The target is a bacterial quinol monooxygenase.

Target sequence: MMRRVKPAMGALTLAAFMLAVGAGRQARALTVPDKPIVRIAEVEIDPAQIEEYKTYLREEIAASVAREPGVLSLSAVAIAGQPASIRLLEVYASDAAYQAHLRTPHFLKYKQGTADMVRSLRLIETEPVMLCAKGGGSYC

Starting binder sequence: MTKEELLKRIDEVEESLKERYPLPYLYFLKFFFKLRKAVEEEDAEAVKKIYEKIPIIEGVDEHEKKAYEELKALVKEIEEIMNA

Backbone model:
């Protein structure tokens, strides 16, 4: 018996599951594809720890992009003349991809290592206008 | 409150945070280690510094924000008791 979906619904009856699983589930409602997550992160850093923070951040970004197919883009900048003010544009393939990212060892290393370097974090949900790079892009 | 009672209070809140906020709790391990050390050493100034280093969280992640607020509340409670 069994099972559930988003932690909740579980599963339903199973001989049809074995092959009809591939064909579609069930008498229940149509599935809706996940939408990309596009966010701005605004991070203010302890000025005494900026270089150490950036070392952690570079390692986390590199690992995330290399290892997580659902991390489509992570870009980080410091505002010119304001080196403790970090701005990120973050693009994840879906909410599920974002949730998986939060549980990765490389993200946890970053969060634990920088726990006392961050003065504030603001996460801003966005709707993309256009995201272009040479070689193309999802919203270009 | 005695040192033992403060440490027991810290244990109770940590257990509760771990159950209710299992992912944000993993971000707090350094804060809990330092908080216990400060209480063991009867160092109220260290507790005040811990409070000041807990980040302010804003924006769309209300679950994470609530977890940080509860951590801040515990550290403030400990500071106030130690300075009473």
């Amino acid at each position: 018996m069994m099972r559930r979906v988003k932690p909740a619904m579980g599963a339903l009856t199973l001989a049809a599951f074995m092959l009809a699983v591939g064909a579609g589930r069930q008498a229940r409602a149509l599935t809706v594809p996940d939408k990309p997550i596009v966010r701005i992160a605004e991070v203010e850093i302890d000025p005494a720890q900026i270089e150490e923070y950036k070392t952690y951040l570079r390692e986390e970004i590199a690992a995330s992009v290399a290892r997580e197919p659902g991390v489509l883009s992570l870009s980080a900048v410091a505002i010119a003349g304001q080196p403790a003010s970090i701005r990120l544009l973050e693009v994840y393939a879906s909410d599920a991809a974002y949730q998986a990212h939060l549980r990765t060892p490389h993200f946890l290393k970053y969060k634990q290592g920088t726990a006392d370097m961050v003065r504030s974090l603001r996460l801003i949900e966005t709707e993309p206008v256009m995201l272009c790079a040479k070689g193309g892009g999802s919203y270009c | 409150m005695t040192k033992e009672e403060l440490l027991k209070r810290i244990d109770e809140v940590e257990e509760s945070l771990k159950e209710r906020y299992p992912l944000p709790y993993l971000y707090f391990l350094k804060f809990f280690f330092k908080l216990r050390k400060a209480v063991e050493e009867e160092d109220a100034e260290a507790v005040k510094k811990i409070y000041e280093k807990i980040p302010i969280i804003e924006g769309v992640d209300e679950h994470e924000k609530k977890a940080y607020e509860e951590l801040k509340a515990l550290v403030k409670e400990i500071e106030e008791i130690m300075n009473a």

All structures and effects on binding are computed, not measured, and reflect how a structure prediction model judges the interface.

If the binder is given K30N and Y68L, it will likely bind the target about as well as before. In the binder's second helix, Lys30 forms a salt bridge with target Asp116 and a hydrogen bond to the Gly113 backbone, whereas Asn30 only grazes Gln112. Leu68, in the fourth helix, loses a faint contact with target Lys111. Binder Leu26 leaves target Leu108, but a new hydrogen bond from binder Tyr27 to the target's Leu102 backbone may compensate. The parent sequence, meaning the best design so far, stays unchanged.

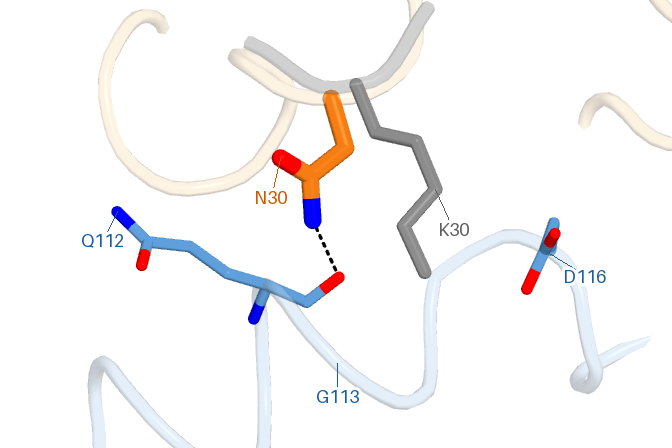
K30N near target Gln112, Gly113 and Asp116, with the old side chain gray, the new one orange and target residues blue. Throughout, dashed lines are the polar contacts of just the one model drawn; some don't hold up in repeat predictions, and the text doesn't count them.

Consider F31Y and K53R. Relative to the parent sequence, predicted affinity is lowered. Binder Phe31 and Lys53, in the second and third helices, both rest against target Asp116, and neither replacement does. Tyr31 hydrogen-bonds to the target's Ala115 backbone, while Arg53 forms a salt bridge with target Asp46 but approaches Arg119. Lost packing and charge repulsion may outweigh the new bonds, and neither substitution is kept.

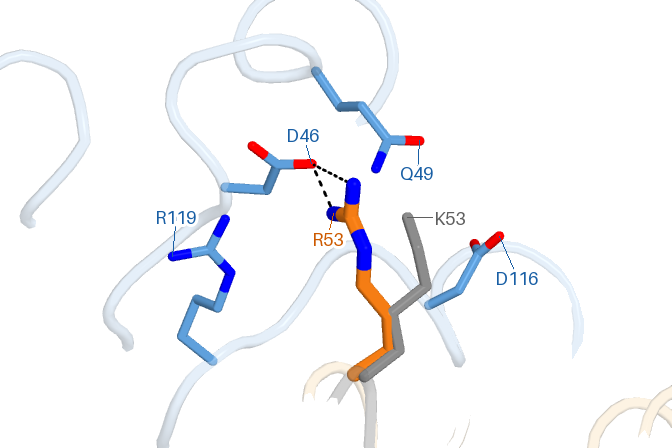
K53R with target Asp46, Gln49, Asp116 and Arg119.

The modelled consequence of I56L and G59R is greatly weakened binding. In the binder's strand, Leu56 retains the backbone hydrogen bonds to target Arg119 and Leu121. In the following loop, Arg59 bonds to target Tyr98 but sits near the like-charged Arg39, and binder Val60 loses its backbone bond to target Leu123. Replacing flexible glycine with a bulky cation seems the likelier cause. The mutant is dropped.

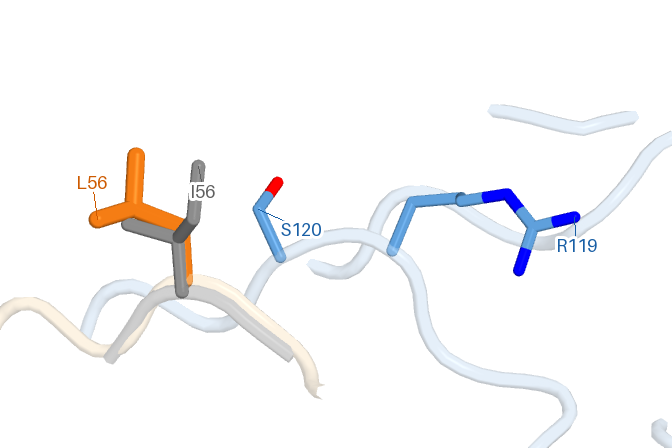
I56L beside target Arg119 and Ser120.

The mutant with Y27V and I56V, assessed against the target, shows a predicted loss in affinity. Binder Tyr27 lies across target Leu108 and Lys111, while the shorter valine reaches only Lys111. Val56 preserves the strand pairing, which suggests that the cost lies in reduced coverage of the target helix. The parent sequence stands.

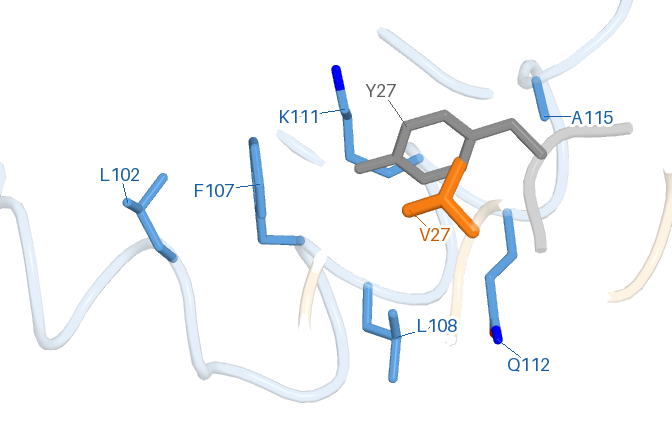
Y27V among target Leu102, Phe107, Leu108 and Lys111.

If F31Y and P55L are introduced, binding is expected to weaken sharply. Pro55, in the loop before the binder's strand, normally sits against target Val118. The mutant cannot be placed reliably on the target, so no contacts are available to explain the result, and it is set aside.

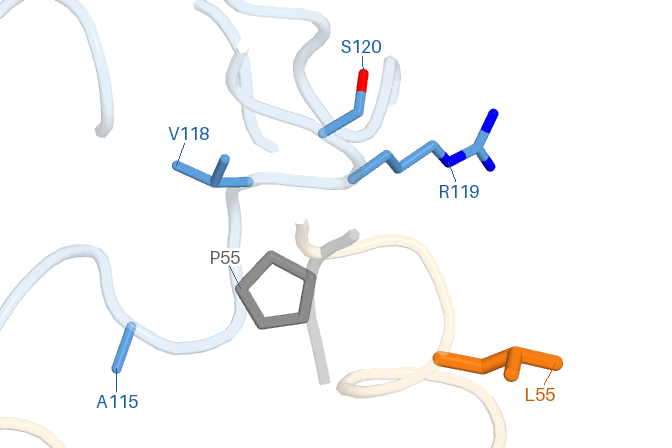
P55L laid onto the parent sequence's pose, near target Ala115, Val118 and Arg119.

For P55Y and E58A, computed binding deteriorates severely relative to the parent sequence. Tyr55 actually touches more of the target, from Val118 to Leu121, and hydrogen-bonds to its Lys111. Ala58 keeps the strand's backbone bonds, but binder Val60 loses its bond to target Leu123. Proline's rigidity may matter more than added contact, although E58A could contribute. Both are discarded.

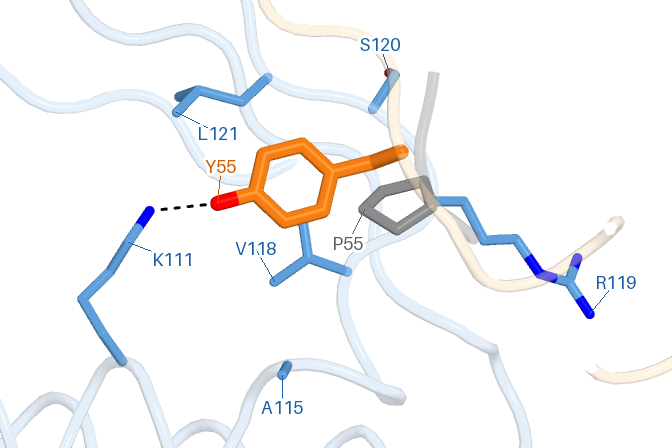
P55Y with target Lys111 and Val118 through Leu121.

Given I56F and E58Q, the binder will likely bind much as the parent sequence does. Both strand positions keep their backbone bonds along target Arg119, Leu121 and Leu123, and Gln58 lies against target Arg122 as the glutamate does. Pairing through the main chain plausibly explains the tolerance. Neither substitution is carried forward.

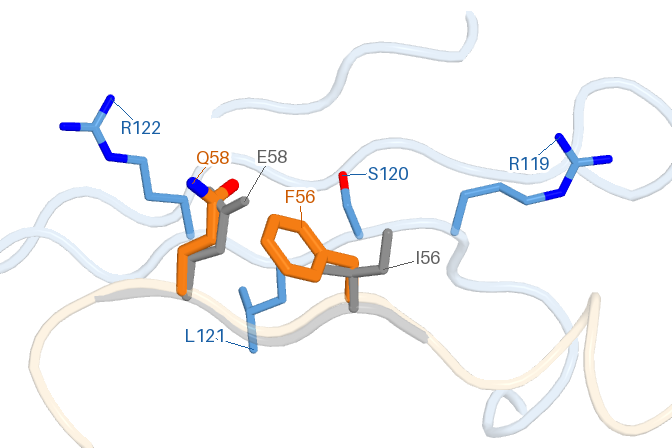
E58Q and I56F along target Arg119 through Arg122.

Consider I56R and I57L. Against the parent sequence, modelled affinity is raised. Arg56 keeps its backbone bonds and adds packing against target Ser120, while Leu57 maintains the hydrophobic contact with target Leu121. Binder Glu58 gains a salt bridge with target Arg122, which may outweigh the loss of binder Val60's bond to Leu123 and binder Glu64's salt bridge with Lys111. Both substitutions enter the parent sequence.

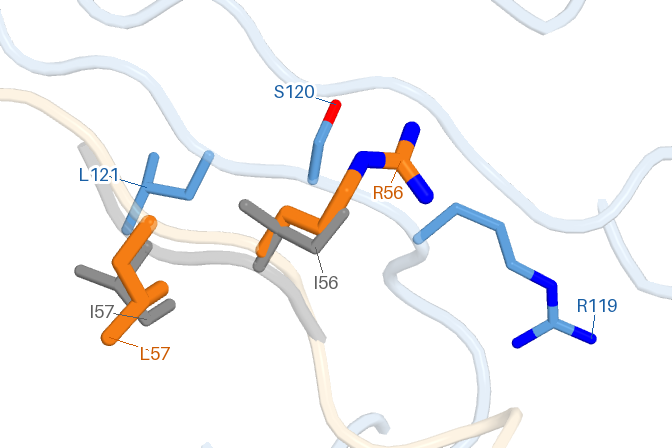
I56R and I57L opposite target Arg119, Ser120 and Leu121.

The predicted consequence of H63D and Y68Q is strengthened binding. Both lie in the binder's fourth helix, and neither new residue holds a contact with the target, whose Lys111 the old tyrosine only brushes. The effect appears indirect: binder Glu64 recovers its salt bridge with Lys111, perhaps helped by the extra negative charge next door. This mutant becomes the parent sequence.

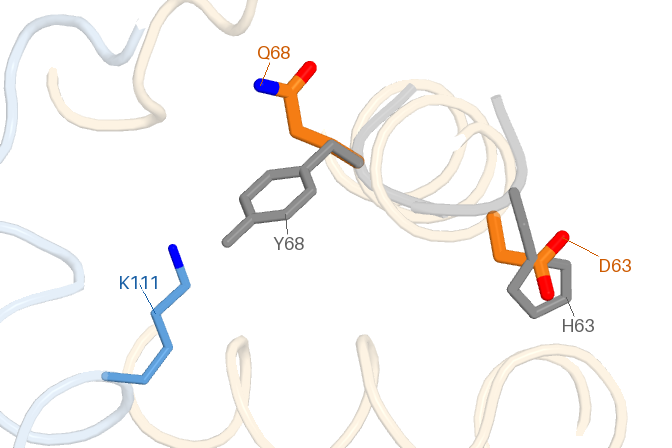
Y68Q and H63D with target Lys111.

The mutant carrying R56I and A67I shows a computed loss in affinity. Ile56 makes the same backbone bonds and contact with target Ser120 as the arginine, and binder position 67, in the fourth helix, has no lasting target contact either way. The contacts do not explain the decline, and the pair is not retained.

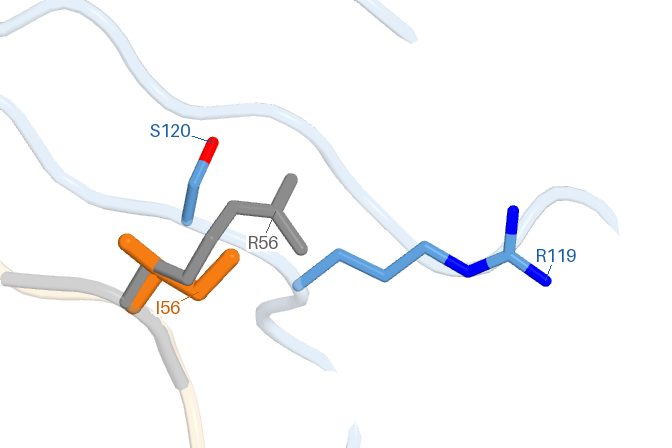
R56I next to target Arg119 and Ser120.

If P24G and D61P are introduced, binding is predicted to improve. In the loop after the binder's strand, Asp61 only skims target Gln99 and Leu102, whereas Pro61 settles against Tyr98. Proline rings suit aromatic faces and can stiffen loops. Binder position 24, in the second helix, has no stable target contact before or after, though its share cannot be separated. Both substitutions are carried forward.

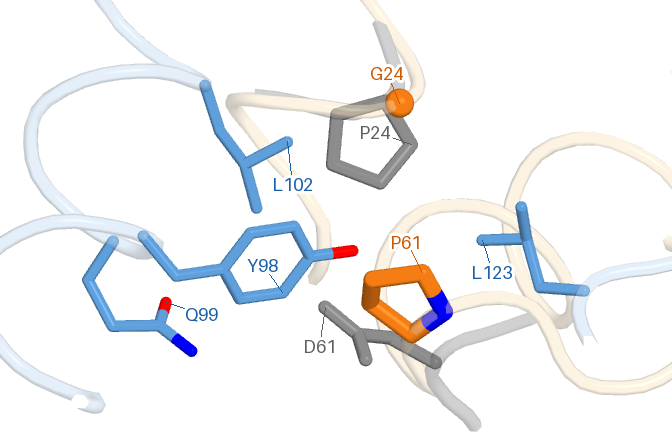
D61P and P24G with target Tyr98, Gln99, Leu102 and Leu123.

For L57W and E58F, predicted binding deteriorates steeply. Trp57 still meets target Leu121 and Phe58 keeps the backbone pairing, but phenylalanine cannot form the salt bridge with target Arg122. Binder Pro61 and Glu64 also lose target Tyr98 and Lys111, suggesting that the large rings disturb the neighboring loop and helix. The parent sequence is retained.

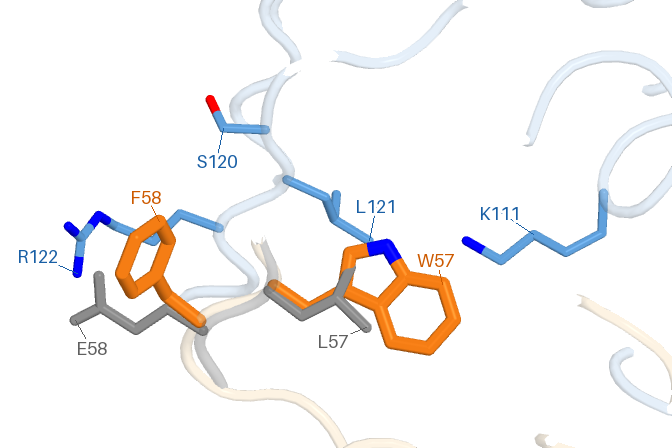
E58F and L57W near target Lys111, Leu121 and Arg122.

If the binder receives K34Q and P55F, it will likely bind far worse. Gln34, in the second helix, gives up the lysine's salt bridge with target Asp116, and Phe55 loses the proline's contact with target Val118. The binder shifts, parting its Arg56 from target Arg119 and Ser120 and its Pro61 from Tyr98. This again points to Pro55 without isolating it, and the mutant is dropped.

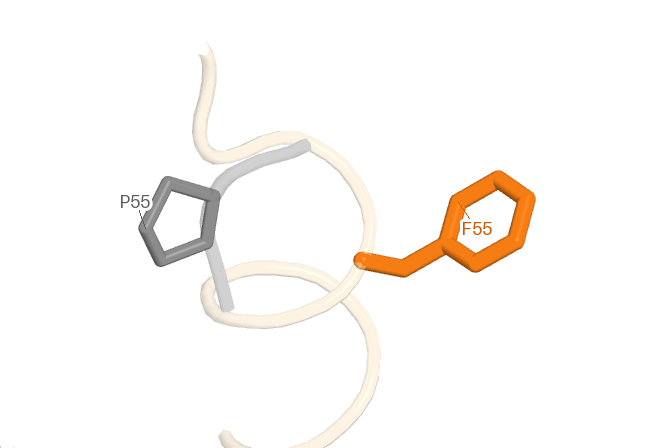
P55F, with the old binder laid onto the new pose and no target residue near enough to draw.

Consider L23I and L26D, both in the second helix. Predicted affinity is neither clearly raised nor lowered. Ile23 keeps target Arg103 but releases Leu102, and Asp26 leaves target Leu108 while preserving the backbone hydrogen bond to Gln112. The lost leucine packing therefore seems dispensable here. The parent sequence stays as it is.

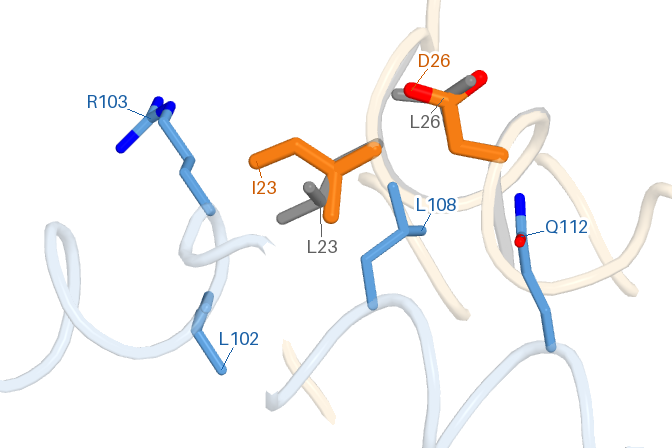
L23I and L26D with target Leu102, Arg103, Leu108 and Gln112.

The expected consequence of F31N and P61A is weakened binding. Binder Phe31 covers target Ala115 and Asp116, but the small, polar Asn31 hardly reaches Ala115. Ala61 loses target Tyr98, and binder Lys30 no longer leans on Asp116. Removing either ring could account for the result, and neither substitution is kept.

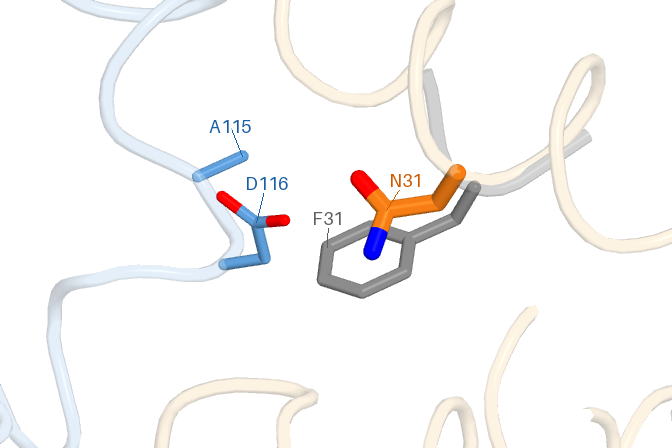
F31N beside target Ala115 and Asp116.

The mutant with L26M and E64D shows a modelled loss in affinity. Met26 leaves target Leu108, but so does Asp26 at no evident cost. Suspicion falls instead on Asp64, apparently too short for the salt bridge with target Lys111, and on rearrangement nearby: binder Leu23 and Tyr27 lose target Leu102, and Tyr27 trades target Phe107 for Ala115. The mutant is set aside.

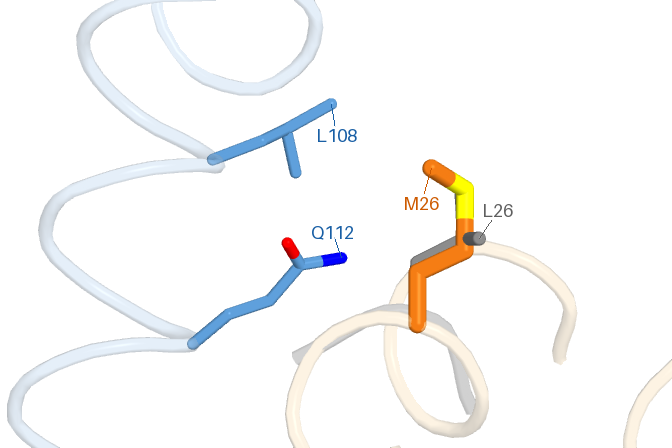
L26M near target Leu108 and Gln112.

The best design overall carries P24G, I56R, I57L, D61P, H63D and Y68Q. Its interface is modelled with confidence, and it is predicted to bind far better than the starting binder.

Final binder sequence: MTKEELLKRIDEVEESLKERYPLGYLYFLKFFFKLRKAVEEEDAEAVKKIYEKIPRLEGVPEDEKKAQEELKALVKEIEEIMNA

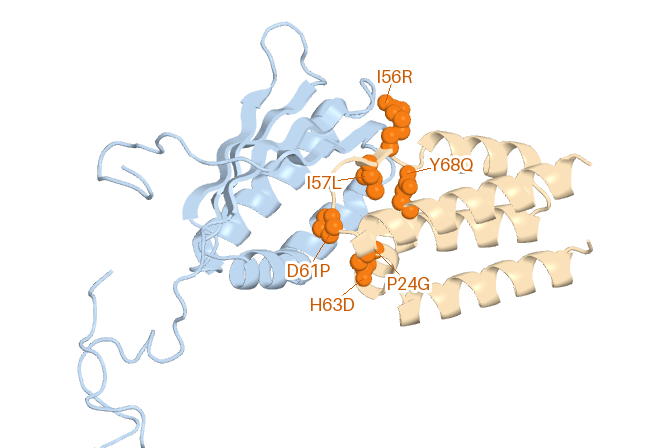
The final complex, with the target pale blue, the binder pale orange and side chains that differ from the start as orange spheres.

The predictions favor a binder whose strand, at positions 56 to 58, pairs with the backbone of target Arg119 to Leu123. The preferred side chains are arginine at 56 against Ser120, a medium-sized aliphatic residue at 57 against Leu121, and glutamate at 58 opposite Arg122. Flanking prolines at binder positions 55 and 61 meet target Val118 and Tyr98.

On the binder's helices, they favor aromatic Tyr27 over target Phe107, Leu108 and Lys111, Phe31 over target Ala115, lysines near target Asp116, and a glutamate at 64 long enough to reach target Lys111. Binder positions 23, 26 and 30 appear more forgiving.

The predictions argue against replacing binder Pro55, shrinking 27, 31 or 64, placing large aromatics at both 57 and 58, and putting arginine at 53 or 59, near the target's own arginines. Because every mutant combines substitutions, each single-position preference remains an inference.